Our target is a DUF3261 domain-containing protein from Gammaproteobacteria.

Here is its sequence: MIGVVLLLSACASQAPLPAGNPTLPLPLQLHIERDQAGQRQDWLLVIQREGSGIRWSMMDPLGIPQARQQLIDGHWQADGLLPPNPEARELFAALLFALTPANELLRNYPDAQQQVGQRSLPARWDIRYAQPLSFQMNLPQGPHYRVSALDESTP

And here is the starting minibinder: SEEDRARIKEFRELVDEYREKVKRLAETPDSAISAEERRDRILALEIDIYFLRYAVEEFKEEVEDEELKKEAERLIRELNEGEEELKRMKKALQ

The predicted pose of the binder on its target:
């Protein structure tokens, strides 16, 4: 039954949102290594302030757009330029969690747990840091990601 | 098709918006923003233009209506002009 399948898809869990507006060290240019089932992909992600929101734009190494979203008042919005990308939606939400400053973490994600070099949102995201902008993300039923900044910092 | 006409209209609106943002940035004096902020705004617009141009190029290749194809070509040229202005501004910052 096609209708039953569509209804089950509509019940899929939404990615967690922060309760407020985490402070991010923008702009950021990130390299993302994706590993799933022994297949490696590389993406470039640029995160920038844009008006009252934050623009997230991802492309592959050849410059082919992969995903694009804006974060406004804690909510993700698409501008319709690219097809929907559910994996990227989850990835961006996990990155927002990983990039949230430690002193703002529990205010934004009350269920978060953190230790030296590690934070998690139970049953959803596990983040392991080598450096503040160099970390790994494990999603229970998703790919493994390695994330690193391409740019040391911009004051 | 009617969907295609609606799509090209959306592209035209975005192209016009981005061109206006480029113009306003070019007209913003150095006393009103830092060089760092100007550089950040240039980068943001460059990426906006890149993603919009990609979408318009895809539309141009798929649409059958020749009039809409010509409008898509005009939009791409306008985006290229905006990109060139951003390059000039970026060069002036160095």

The structures and binding effects I describe are all computed predictions, not measurements.

## Candidate 1

Basically, making L43I, A44M, K60E and V63A together pushes predicted binding far downward. Beforehand, the binder's L43 and A44, on helix 2, just graze target Q48, while its K60 and V63 have no lasting contact. Afterward, the binder cannot be placed reliably. Methionine may be too bulky at position 44, but I can't separate it from the other changes.

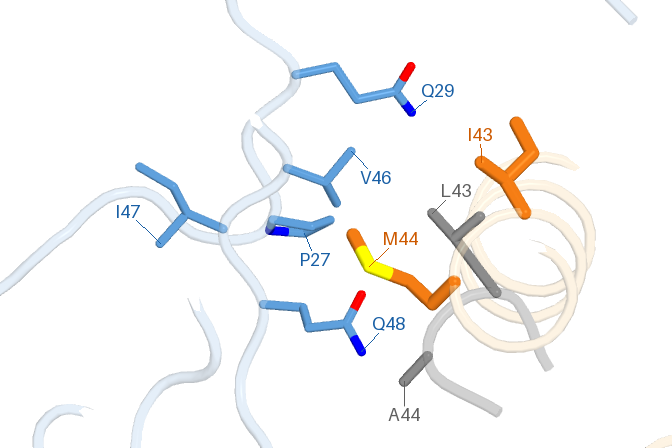
Here are A44M and L43I, with old side chains gray, new ones orange, and target P27, Q29, V46, I47 and Q48 blue. Throughout, dashed lines are the polar contacts of just the one model drawn; a bond that most other predictions lack is treated as absent in the text.

## Candidate 2

The change is A44F alone, and the predicted verdict is strongly destabilizing for binding. A methyl group that brushes target Q48 becomes a large, rigid ring, and no dependable bound arrangement emerges. I infer that this spot against the target's strand cannot accommodate the ring.

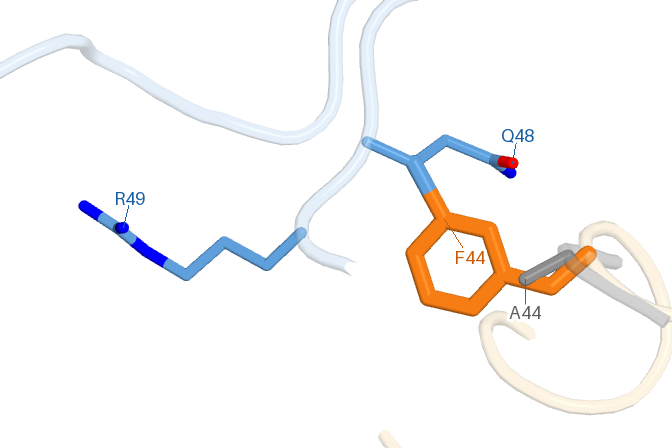
A44F is shown beside target Q48 and R49.

## Candidate 3

Benchmarked against the running best, still our starting design, the candidate with D30P, R39N, A44V and Y50K ranks higher for predicted binding. Binder V44 now rests against target Q48, so a modest increase in size may fill space usefully. At binder position 50, tyrosine's contacts with target G63 and P65, including a hydrogen bond to the G63 backbone, give way to lysine lying against target M59. Lysine's long hydrocarbon stem can suit such a nonpolar neighbor.

Binder positions 30 and 39 stay off the interface, and binder L52 eases away from target L81. We carry all four changes forward, with the credit unresolved.

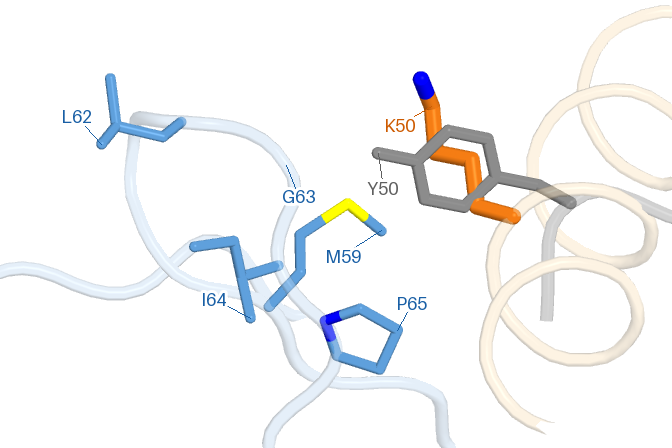
Y50K is shown with target M59, L62, G63, I64 and P65.

## Candidate 4

Next come R7T, D40W, V44F and D48Q; relative to the running best, predicted binding deteriorates sharply. The changes remove the arginine that hydrogen-bonds to the backbone of target G80 and the aspartate that forms a salt bridge with target R68. They also put large rings beside target P27 and Q48. No trustworthy complex results, which echoes the earlier phenylalanine at position 44, though any of these could contribute.

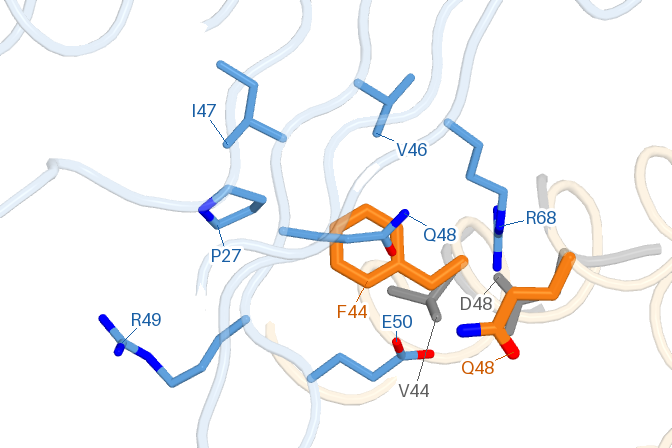
D48Q and V44F are laid onto the earlier design's pose, near target Q48, E50 and R68.

## Candidate 5

The candidate with D48N, K50E, F51D and L52F is expected to bind far more weakly than the running best. Look at binder F51: from helix 2, its ring nestles among target S57, M59, P65, R68 and L82. Aspartate would put a charge into that largely nonpolar patch, probably at a high cost, while D48N gives up the salt bridge to target R68. The new placement is too uncertain to read contacts from.

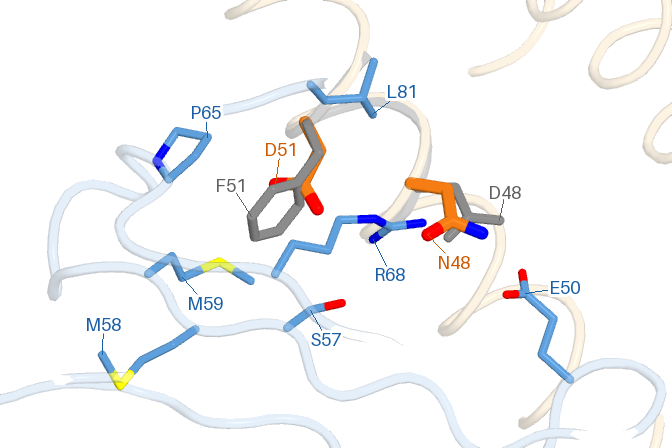
F51D and D48N are overlaid on the earlier design's pose, near target E50, S57, M59, P65 and R68.

## Candidate 6

If I have to sum up the prediction for A35K, N39R, I47V and E73Q in a word, it's better. Binder position 47 keeps its contact with target V46 despite losing a carbon, and binder L43 now settles against V46 too. Perhaps the smaller valine lets helix 2 sit more snugly. The other changed residues make no persistent contact, but they shift the net charge in the positive direction, so valine can't claim the gain alone. All four changes stay.

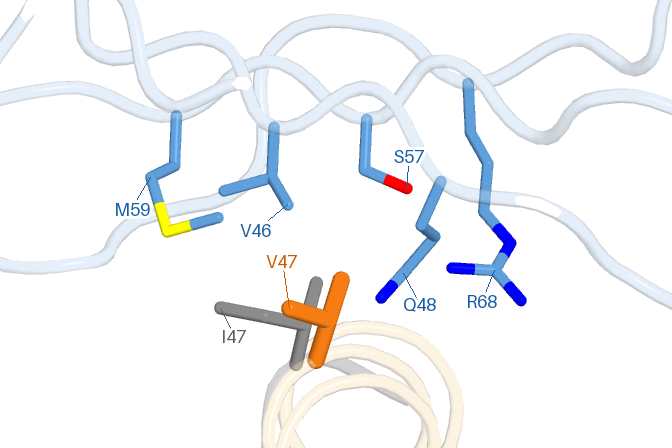
I47V is shown with target V46, Q48, S57, M59 and R68.

## Candidate 7

Basically, combining L14M, L43V, F51L and Q94R sends predicted binding steeply downward. In the running best, binder L14 skims target L81, binder L43 meets target V46, and binder Q94 is off the interface. The candidate has no convincing docked position. I suspect that leucine, though hydrophobic, cannot replace the broad face of binder F51 against target M59 and P65, but shortening L43 could also matter.

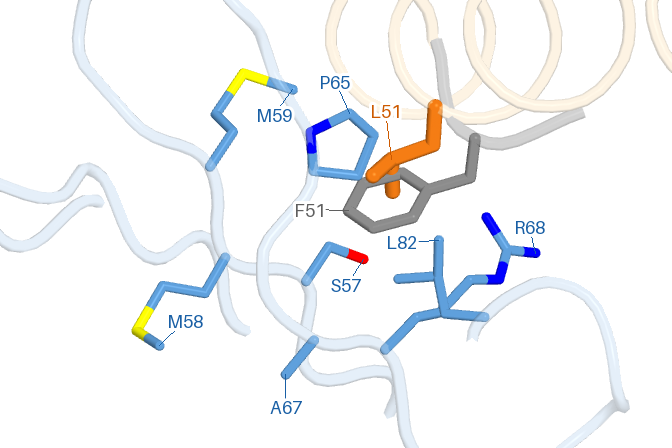
F51L is shown among target S57, M59, P65, R68 and L82.

## Candidate 8

The changes are D40P, V47I, D48A and K50R, and the computed verdict is severely destabilizing for binding. The original residues touch target P27, V46, R68 and M59, respectively; afterward, the binder's position is unresolved. Proline may distort helix 2, and alanine cannot form a salt bridge. Isoleucine at position 47 is compatible with docking in earlier designs, so it seems unlikely to explain this alone.

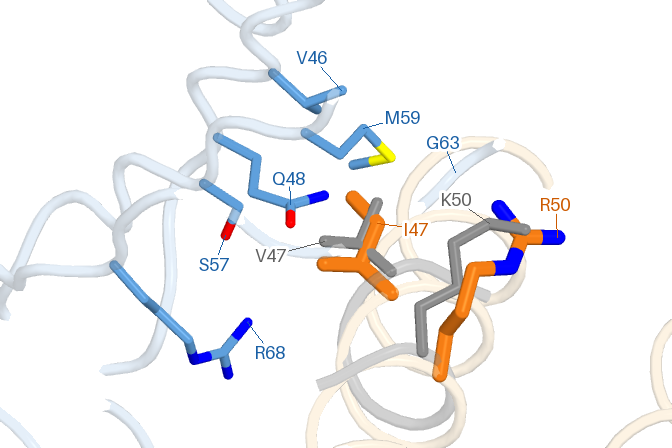
V47I and K50R are superimposed on the earlier design's pose, near target V46, M59 and G63.

## Candidate 9

Set against the running best, E66P ranks about equally for predicted binding. Neither residue at this position in binder helix 3 engages the target, and proline is often tolerated near the start of a helix. Binder L43 loses its contact with target V46, with no evident cost. We keep E66.

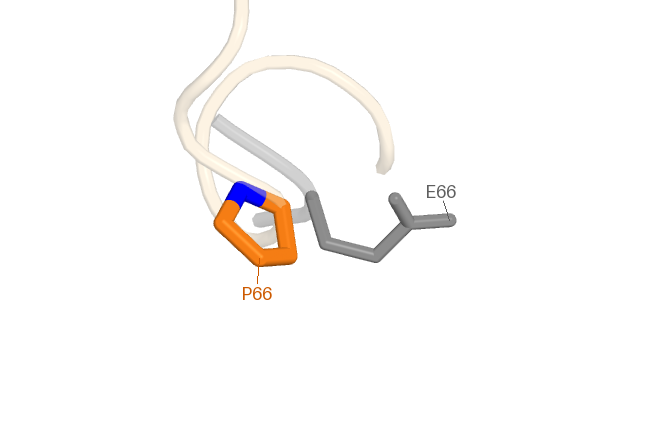
E66P is shown with no target residue close enough to draw.

## Candidate 10

Now take F11Y; relative to the running best, modelled binding deteriorates. Binder F11, on helix 1, lightly touches target L81, whereas tyrosine holds no regular contact. The added hydroxyl may be awkward in nonpolar surroundings, although so faint a contact hardly explains the loss. We keep F11.

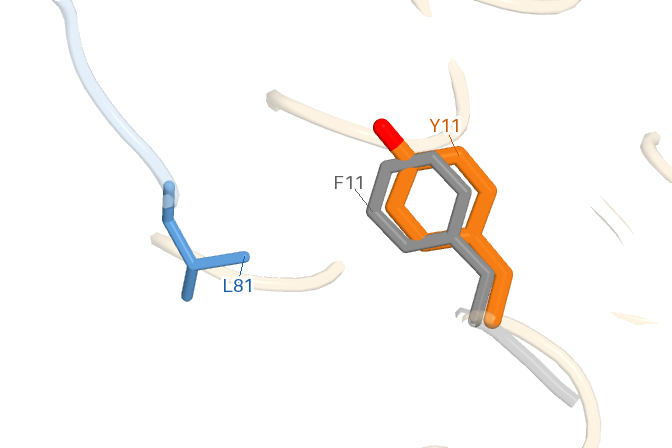
F11Y is shown beside target L81.

## Candidate 11

The V44Q candidate is expected to bind more strongly than the running best. Glutamine preserves the packing against target Q48 and adds a hydrogen bond to target E50. Here the change stands alone, so it earns the credit. My reading is that a flexible side chain with an amide tip suits this polar patch, reaching a partner that valine cannot bond with. We carry Q44 forward.

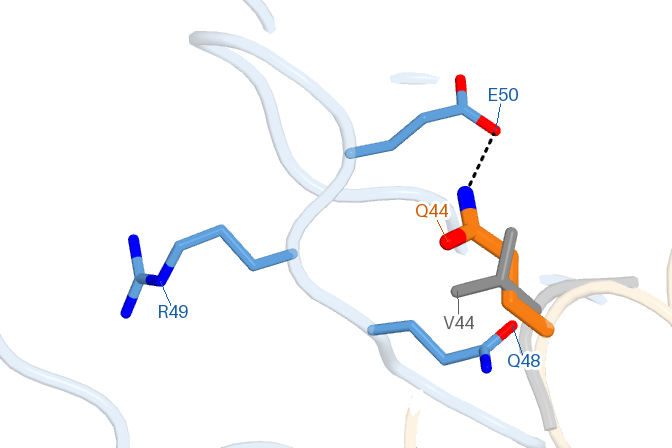
V44Q is shown with target Q48, R49 and E50.

## Candidate 12

Summing up the prediction for A55F, I'd say much worse. Binder A55, on helix 2, sits against target L81, and phenylalanine reaches target P65 and L82 as well. But elsewhere the binder's R7 loses its hydrogen bond to target G80, its K50 leaves target M59, and its Y54 leaves target L82. The ring seems to act as a wedge, gaining local contact at the expense of the wider fit.

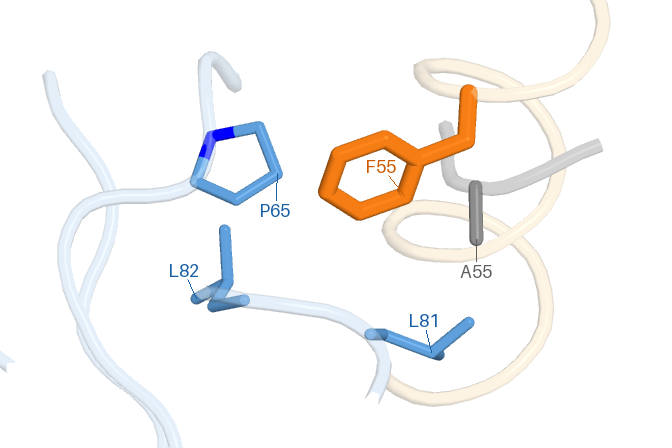
A55F is shown with target P65, L81 and L82.

## Candidate 13

Basically, D40N, L43V, Q44D and F51Y together drive predicted binding a long way down. Binder Y51 retains most of the ring's packing and adds hydrogen bonds to the backbone of target M58 and A67. Meanwhile, binder N40 and V43 only graze target P27 and Q29, and binder D44 hydrogen-bonds to target Q48 in place of E50, whose negative charge may repel it. New hydrogen bonds evidently don't guarantee a gain, though I can't single out a culprit.

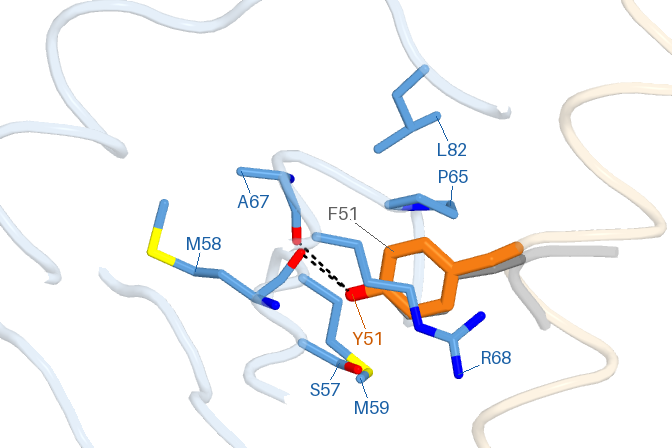
F51Y is shown among target S57, M58, M59, P65, A67, R68 and L82.

## Candidate 14

The change is K70R, and the predicted verdict is roughly neutral for binding. This position on binder helix 3 has no sustained target contact with either residue, and the positive charge is conserved, which plausibly explains the result. We keep K70.

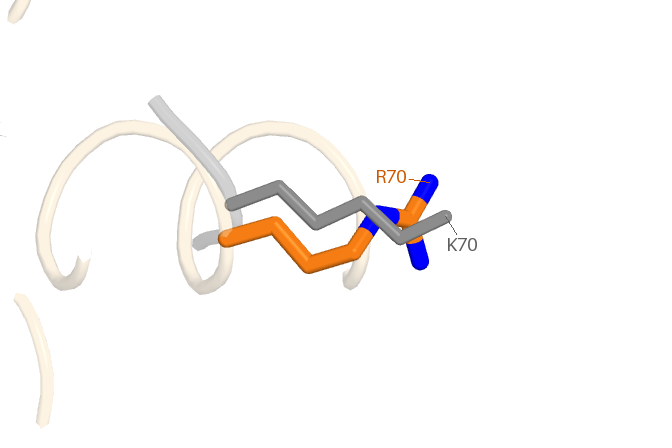
K70R is shown without target residues, as none lies close enough.

## Candidate 15

Benchmarked against the running best, Y54V ranks far lower for predicted binding. Binder Y54, on helix 2, spans the target's loop residues P65 and L82, while valine reaches only P65. Binder F51 picks up target A67, but the binder's D40, V47 and K50 lose target P27, V46 and M59, respectively. I infer that the tyrosine helps seat the whole helix.

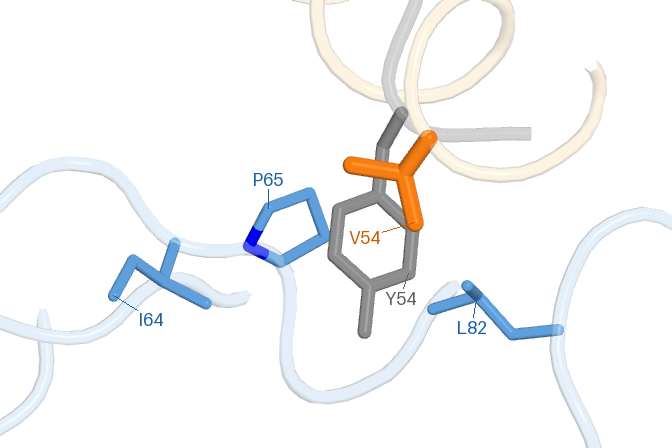
Y54V is shown with target I64, P65 and L82.

## Candidate 16

Consider D40I, Q44T, V47L and Y54W; relative to the running best, computed binding falls steeply. Binder I40 still meets target P27, and the larger L47 and W54 extend their reach to target M59 and P83, respectively. However, binder F51 loses M59, and binder T44 hydrogen-bonds to target Q48 in place of E50. The extra bulk may disturb the seating of F51, and threonine may be too short, but neither effect is isolated.

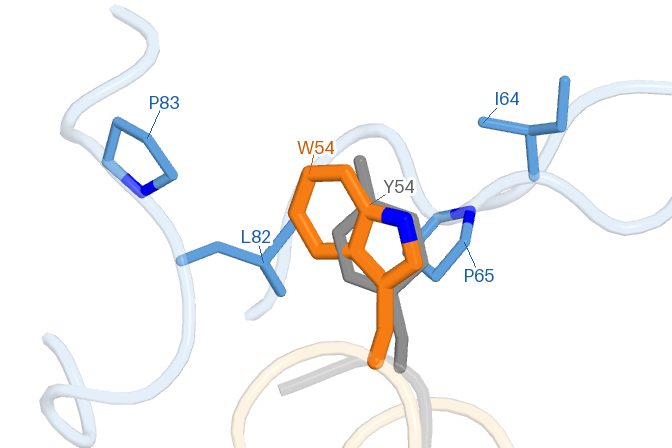
Y54W is shown with target I64, P65, L82 and P83.

## Candidate 17

The candidate with Q44A, K50Y, L52A and E62R is expected to show much weaker binding than the running best. Binder Y50 regains its hydrogen bond to the backbone of target G63, binder A52 only brushes target L81, and binder R62 stays off the interface. On helix 1, the binder's F11 and L14 now press against target L81, and its Y18 hydrogen-bonds to target R68.

Against that, binder A44 cannot bond to target E50, and binder V47 loses target V46. Perhaps the binder rolls toward helix 1, sacrificing more valuable contacts along helix 2.

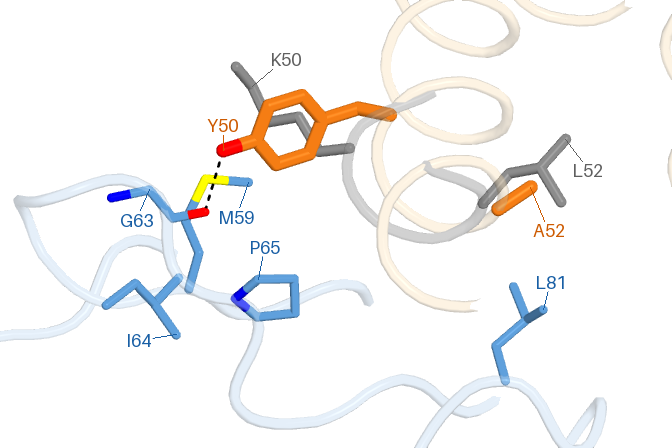
K50Y and L52A are shown with target M59, G63, I64, P65 and L81.

## What this target wants

The best design overall is candidate 11, predicted to bind far better than the start, with a confidently modelled interface. Relative to the start, it carries D30P, A35K, A44Q, I47V, Y50K and E73Q.

Here is its sequence: SEEDRARIKEFRELVDEYREKVKRLAETPPSAISKEERRDRILQLEVDIKFLRYAVEEFKEEVEDEELKKEAQRLIRELNEGEEELKRMKKALQ

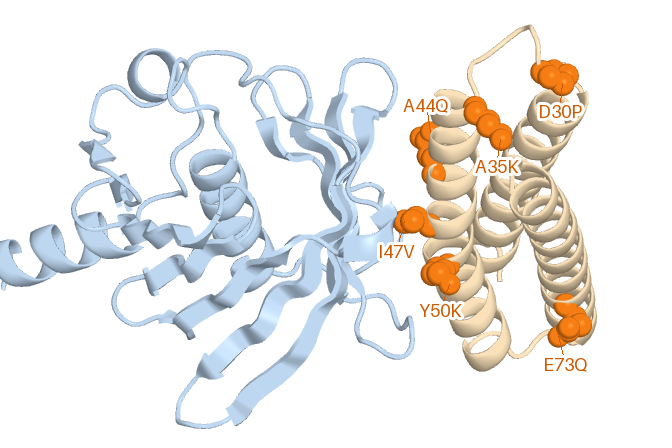
The whole final complex shows the target in pale blue and the binder in pale orange, with side chains that differ from the start as orange spheres.

The predictions favor an interface carried by binder helix 2, and single changes give the clearest lessons. At position 44, they favor glutamine, which lies against target Q48 and hydrogen-bonds to target E50. At 54, they favor tyrosine's ring across target P65 and L82, and at 55, a small alanine against target L81.

With less certainty, because the evidence comes from combined changes, they favor phenylalanine at binder position 51, in the patch around target M59 and P65. Around it, the best design places aliphatic L43 and V47 against target V46, the long K50 along target M59, and D40 against target P27. Its D48 pairs with target R68 despite the like charge of target E50 nearby, and its R7 reaches from helix 1 to the backbone of target G80.

On the binder, the predictions argue against bulky rings at 44 or 55, shrinking 54 to valine, adding a hydroxyl at 11 and, more tentatively, replacing F51 or D48. Above all, they favor side chains that keep helix 2 seated along its length over those that gain a local contact while loosening the rest.